# An antibody Fv against NADH dehydrogenase assembly factor 3

The target is NADH dehydrogenase [ubiquinone] 1 alpha subcomplex assembly factor 3 from flowering plants, possibly a single domain of it. Its site pairs an acidic helical stretch with a largely nonpolar patch of strands and loops. All structures and binding effects here are computed, and none is measured.

Target sequence: MEFEFLGMQMNSISGGFFRFDETSFKVNGVKYEGSLLCVGNLLMSWSPRNFSQITTDSLSIFQTVRPIPELLIVGCGRYNHPLNPQVRQFIKSIGMKLEILDSRNAASTYNILNEEGRIVAAALLPYGVTS

Starting Fv: VH: EVQLQESGPSLVKPSQTLSLTCSVTGDSVSRNRWSWIRKFPGNKLEYMGYINAWGSTYYHPSLKSRISITRDTSKNQHYLQLSSVTTEDTATYYCANGGLFYWGEGTLVTVSA VL: DIVLTQSPATLSVTPGDSVSLSCRASQSIGSYLHWYQQKSHESPRLLIKYNNILFSGIPSRFSGSGSGTDFTLSINSVETEDFGMYFCQQRYNGNYTFGGGTKLEIK

Predicted starting complex, target first:
Amino acid sequence: MEFEFLGMQMNSISGGFFRFDETSFKVNGVKYEGSLLCVGNLLMSWSPRNFSQITTDSLSIFQTVRPIPELLIVGCGRYNHPLNPQVRQFIKSIGMKLEILDSRNAASTYNILNEEGRIVAAALLPYGVTS
Amino acid sequence: EVQLQESGPSLVKPSQTLSLTCSVTGDSVSRNRWSWIRKFPGNKLEYMGYINAWGSTYYHPSLKSRISITRDTSKNQHYLQLSSVTTEDTATYYCANGGLFYWGEGTLVTVSA
Amino acid sequence: DIVLTQSPATLSVTPGDSVSLSCRASQSIGSYLHWYQQKSHESPRLLIKYNNILFSGIPSRFSGSGSGTDFTLSINSVETEDFGMYFCQQRYNGNYTFGGGTKLEIK
């Protein structure tokens, strides 16, 4: 069962959730390995490989993007984890709301809000990441 | 509470550019994604594309060479331009929000010599 | 493009009947299917989002079911205001497509 993540620039993907492995996402029918960052119409490789590598530097694009998303959705991998307080304060200082979920719920929440036309961004670790 | 209203010419000649305006009240054009949809004679609906809050656009591949969606945030409006029209572009044109939860009333555009 | 095939094309019923309208997708679209109603001289109105979530203000006699490729809109006890066109729409990808519609008409 793959994680399904609907990007703004991509065609649709097959229905339901299925996983090829715990290291990838399927976005609009295309498989992507590793962590993903989505903002605006851009889908990018994201450098963090685990939760502890999520730093303010890893999210620095949000200092320059305009308009600022109203919500950043962070997918923590398999389990929900509290984000480092310095990172939370960084996102708050930019003016974004922050939602932190396991990566399955994060992808689903992004898909719903994005399809509803909300200004949301996502930063997702693969589901298999446990730390 | 979001209200959308299409406006523009009801008759366009072949080869010309169809230009429509969507006026939005109850929400800000700069804070949302805004879509255009058209309904052909015979009840066929076609999604045309959108402009998002970053000013980026998505266009249906069949229209990509002829379509332009733009916005003016100071007037709270977004616009559709469709170039090189033919009689096959005759349709009722709707604007809608990004989720297609709220639609304008629609405006019939006839392409005829 | 993902093709949505709606059946029947026309459904003639008496108020009070219960009906089901079918929408079939040419590939699996998960639950990313929406249902719209369009009455004569009106714009489309969203009824059901994401297969089975009733939109705000829509009467509970409307419901959606199915998944993947086969979807059904059900109307329990059709009322006189329900006559009109019904369209399904997939939002699985950026090439959003609509079904051809089912006309619900009075018998």

Numbering is sequential along each chain. Binder residues are marked heavy or light, and unmarked residues belong to the target.

At the start, light R91 forms a salt bridge with target E115, and light K49 forms one with E116. Heavy R33 hydrogen-bonds to the backbone of N114 and E115, while heavy W54 lies against G40, R66, P67 and I119. Each trial is compared with the working design, the best so far.

## The helix and the loops around it

Trial 1 combines heavy R31F and heavy G98K, and the modelled interface deteriorates sharply. Heavy R31 originally grazes I119, and heavy G98 grazes E115. Lysine near a glutamate sounds attractive, but a glycine site may lack room for it. The variant has no reliable placement, and neither edit can be blamed separately.

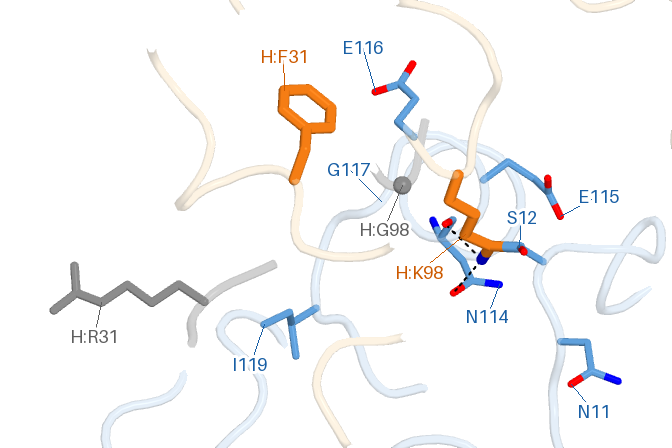
Heavy R31F and G98K near target E115 and I119, with old side chains gray, new ones orange and target residues blue. Each close-up shows one of several predicted models, with close polar atoms joined by dashes; the discussion ignores those that don't recur across predictions.

Trial 2, light Y50H, is predicted to strengthen binding greatly. The tyrosine rests against I112 and E115 and hydrogen-bonds to the I112 backbone. Histidine gives up that bond but stays against both residues and hydrogen-bonds to E115 and E116. Elsewhere, light H34 gains a hydrogen bond to E115, and heavy G99 makes a backbone-to-backbone one with E116. The smaller, polar ring probably suits the acidic pair better. This edit enters the working design.

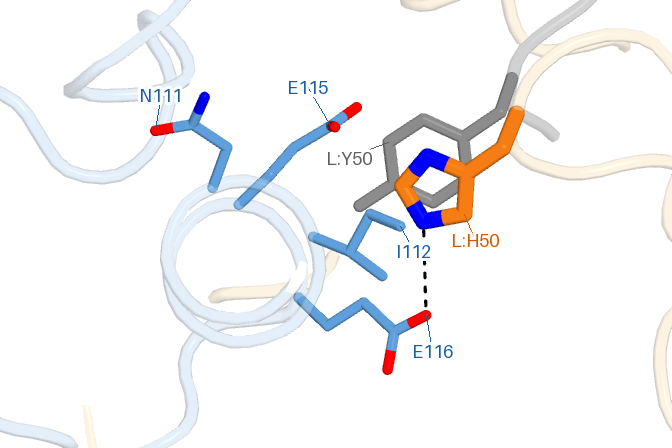
Light Y50H with target I112, E115 and E116.

With heavy N32I and heavy N52S in trial 3, the modelled interface deteriorates badly. Heavy N32 only brushes G117 and I119, whereas heavy N52 hydrogen-bonds to N41. Serine may be too short to keep that bond, but the variant's position is too uncertain to tell.

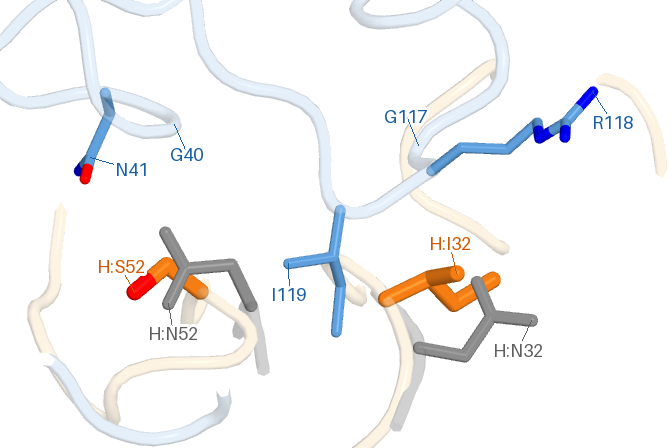
Heavy N32I and N52S near target N41, G117 and I119.

## The rim and the heavy-chain loops

Light G94V, in trial 4, is predicted to weaken binding greatly. The glycine makes only glancing contact with N11 and S14, yet with valine the complex cannot be modelled dependably. The loop may need glycine's backbone freedom or its small size.

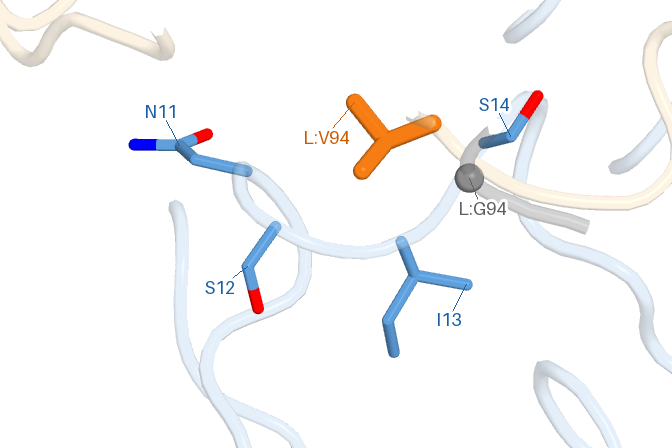
Light G94V beside target N11 and S14.

Trial 5 makes light G30T, and predicted binding is essentially unchanged. Neither residue touches the target consistently, which may be why this glycine tolerates replacement. The edit is not kept.

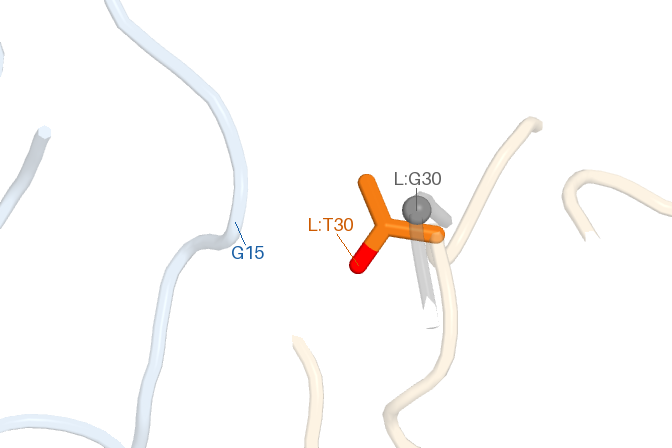
Light G30T near target G15.

In trial 6, heavy N32R with light Y32K is predicted to weaken binding. The arginine only skims E70 and I119. The lysine gains a salt bridge with E115 and touches S14, but the tyrosine's packing against N111 and E115 is gone. An added charge pair evidently need not repay the loss of an aromatic surface.

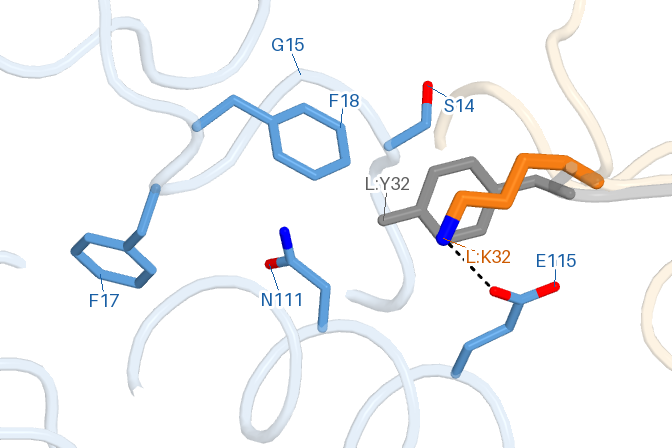
Light Y32K with target S14, N111 and E115.

The modelled interface also deteriorates in trial 7, which pairs heavy A53L with light Y96V. Leucine keeps alanine's contact with I119 and adds P67. Valine trades tyrosine's faint contacts with N11 and S14 for packing against I13, and heavy Y50 gains a hydrogen bond to the S12 backbone. These apparent gains do not explain the result.

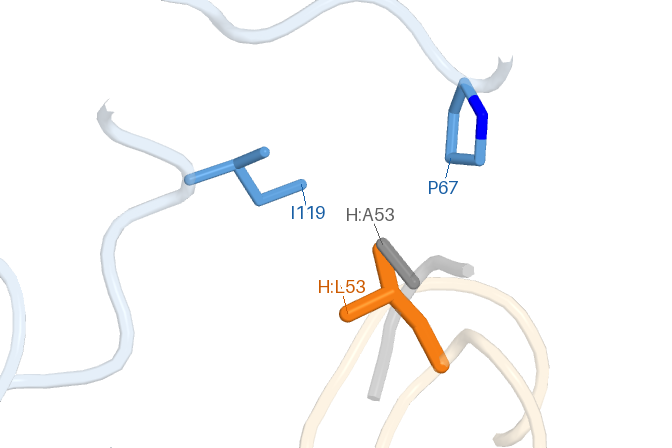
Heavy A53L with target P67 and I119.

Trial 8 brings together heavy S35V, heavy G98N and light Y96F, and is predicted to weaken binding severely. Beforehand, heavy S35 has no lasting target contact, heavy G98 skims E115 through G117, and light Y96 brushes N11 and S14. No trustworthy pose emerges afterwards. As in trial 1, crowding at heavy position 98 is plausible but not isolated.

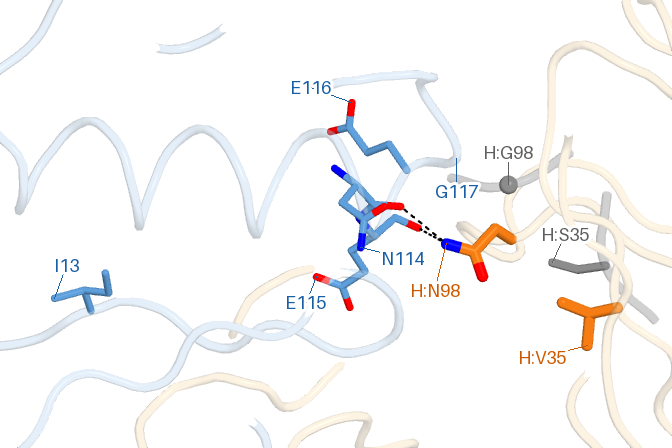
Heavy G98N and S35V near target N114, E115, E116 and G117.

For heavy R33W, S56T and T57F, in trial 9, the modelled interface deteriorates steeply. Heavy S56 had rested against N41, while heavy T57 made no regular contact. Tryptophan is unlikely to reproduce the bonds from heavy R33 to the N114 and E115 backbone. That loss is only a suspect, since the edits come together and the new pose is unreliable.

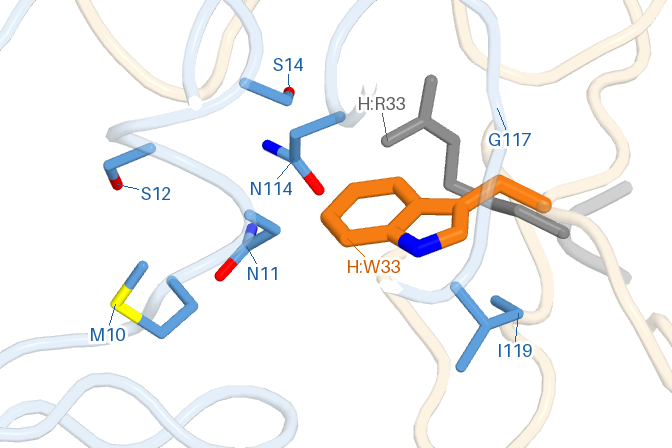
Heavy R33W near target N114, G117 and I119.

Trial 10 joins heavy G99H to light H50N and is predicted to weaken binding drastically. Both original residues engage E116, the glycine through its backbone and the histidine within a network that includes E115. The variant cannot be placed with confidence. Bulk at the glycine, loss of the ring, or both could be responsible.

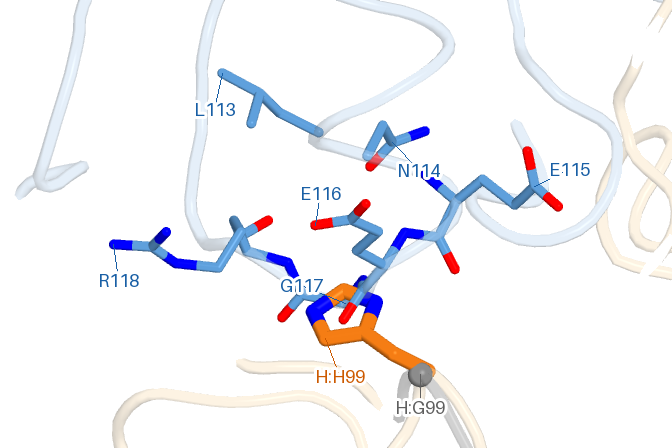
Heavy G99H, laid onto the earlier design's pose, near target E115, E116 and G117.

Heavy N32R returns alone in trial 11, and the modelled interface holds about level. Arginine replaces slight contacts at G117 and I119 with a salt bridge to E70, and heavy Y50 bonds to the S12 backbone. An exposed salt bridge may barely repay the cost of shedding water. The edit is not kept, but it points to light Y32K as the likelier liability in trial 6.

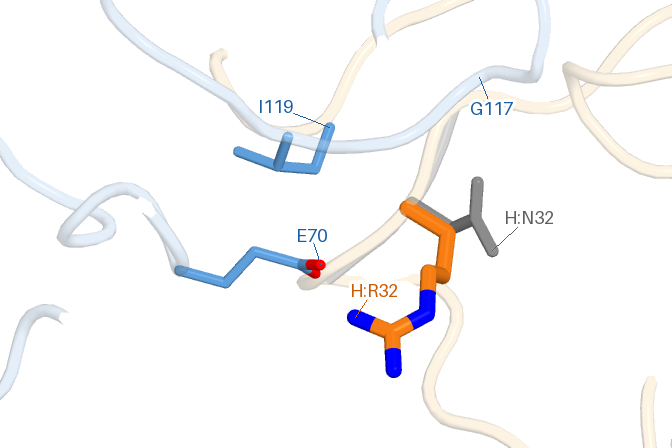
Heavy N32R with target E70, G117 and I119.

## The N41 loop and the light-chain loops

Trial 12, heavy S56Q with light S28A, is predicted to strengthen binding. Serine merely rests against N41, whereas the longer glutamine also hydrogen-bonds to its backbone. Heavy W54 adds contact with V39, and light Y96 bonds to the E115 backbone, though light H34 loses its bond to E115. Light position 28 has no steady contact either way, so glutamine is the likelier contributor, without proof. Both edits carry forward.

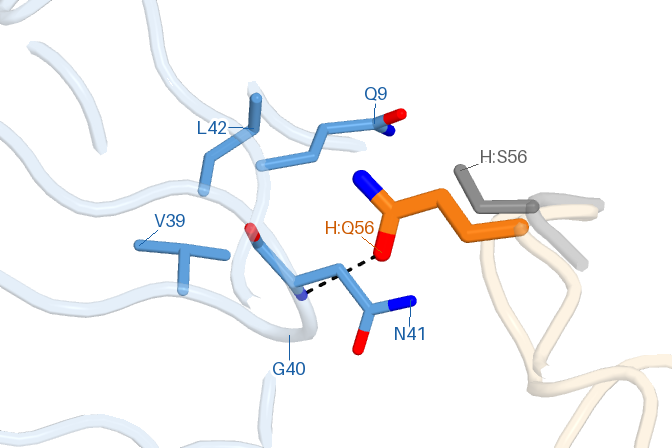
Heavy S56Q with target V39, G40 and N41.

With heavy T57S and light R91H in trial 13, the modelled interface deteriorates greatly. Heavy position 57 just grazes N41 before and after. Histidine still touches E115 but lacks arginine's salt bridge and backbone hydrogen bond, probably because it is shorter and mostly neutral. Heavy G99 loses its bond to E116, and packing at N11 and I13 disappears. New contacts to N41 from heavy Y50 and N52 do not compensate.

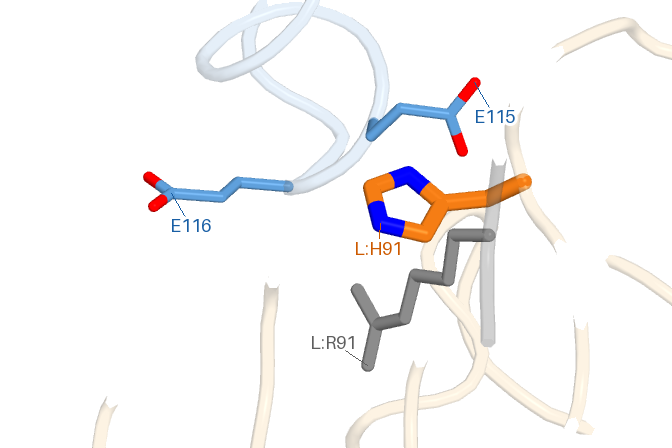
Light R91H with target E115 and E116.

Trial 14 introduces heavy S30G, light I29G and light N95D, and the modelled interface improves. Heavy position 30 still only brushes P67, and neither light position contacts the target steadily. The pose shifts, however: light N93 now lies against target N28 and hydrogen-bonds to the target G29 backbone. Heavy R33 trades its E115 backbone bond for one to the N114 side chain, while heavy Y47 and Y50 leave I13. The benefit seems indirect and cannot be assigned to one edit. All three are kept.

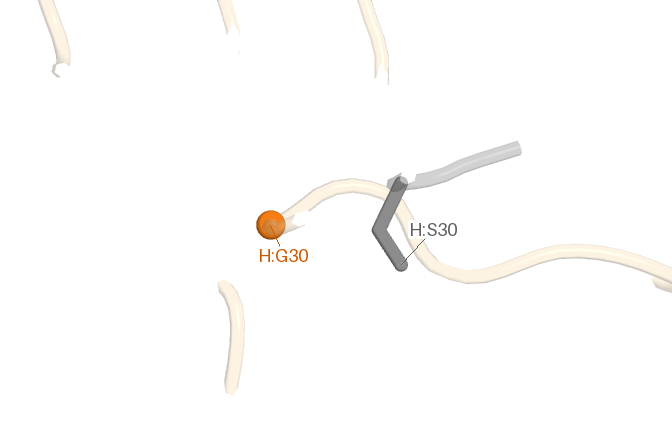
Heavy S30G, with no target residue close enough to be drawn.

## The whole interface

The best design overall comes from trial 14 and carries heavy S30G and S56Q with light S28A, I29G, Y50H and N95D. It is confidently modelled and predicted to bind far more strongly than the start.

Final Fv: VH: EVQLQESGPSLVKPSQTLSLTCSVTGDSVGRNRWSWIRKFPGNKLEYMGYINAWGQTYYHPSLKSRISITRDTSKNQHYLQLSSVTTEDTATYYCANGGLFYWGEGTLVTVSA VL: DIVLTQSPATLSVTPGDSVSLSCRASQAGGSYLHWYQQKSHESPRLLIKHNNILFSGIPSRFSGSGSGTDFTLSINSVETEDFGMYFCQQRYNGDYTFGGGTKLEIK

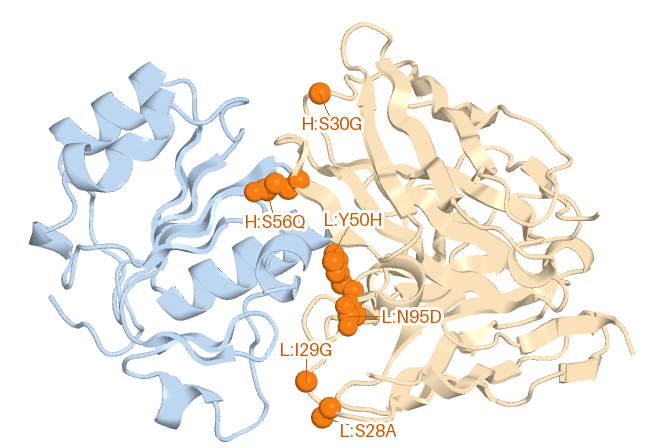
The final complex, with the target pale blue, the binder pale orange and side chains that differ from the start as orange spheres.

At the helix, the predictions favor long cations at light R91 and K49 for E115 and E116, and a compact, hydrogen-bonding ring at light H50. Light Y32 supplies an aromatic surface against I112, heavy F101 does so against E116, and heavy R33 donates hydrogen bonds to N114.

On the neighboring patch, the model places a large aromatic, heavy W54, against V39, V65, P67, P69 and I119, although that position is never varied. Amides suit the loops, with heavy Q56 reaching the N41 backbone and light N93 the target G29 backbone.

The predictions argue against valine at light G94 and, less certainly because those edits came in combination, against enlarging heavy G98 or G99 or replacing heavy R33, light Y32 or light R91. They give no support to adding a salt bridge for its own sake.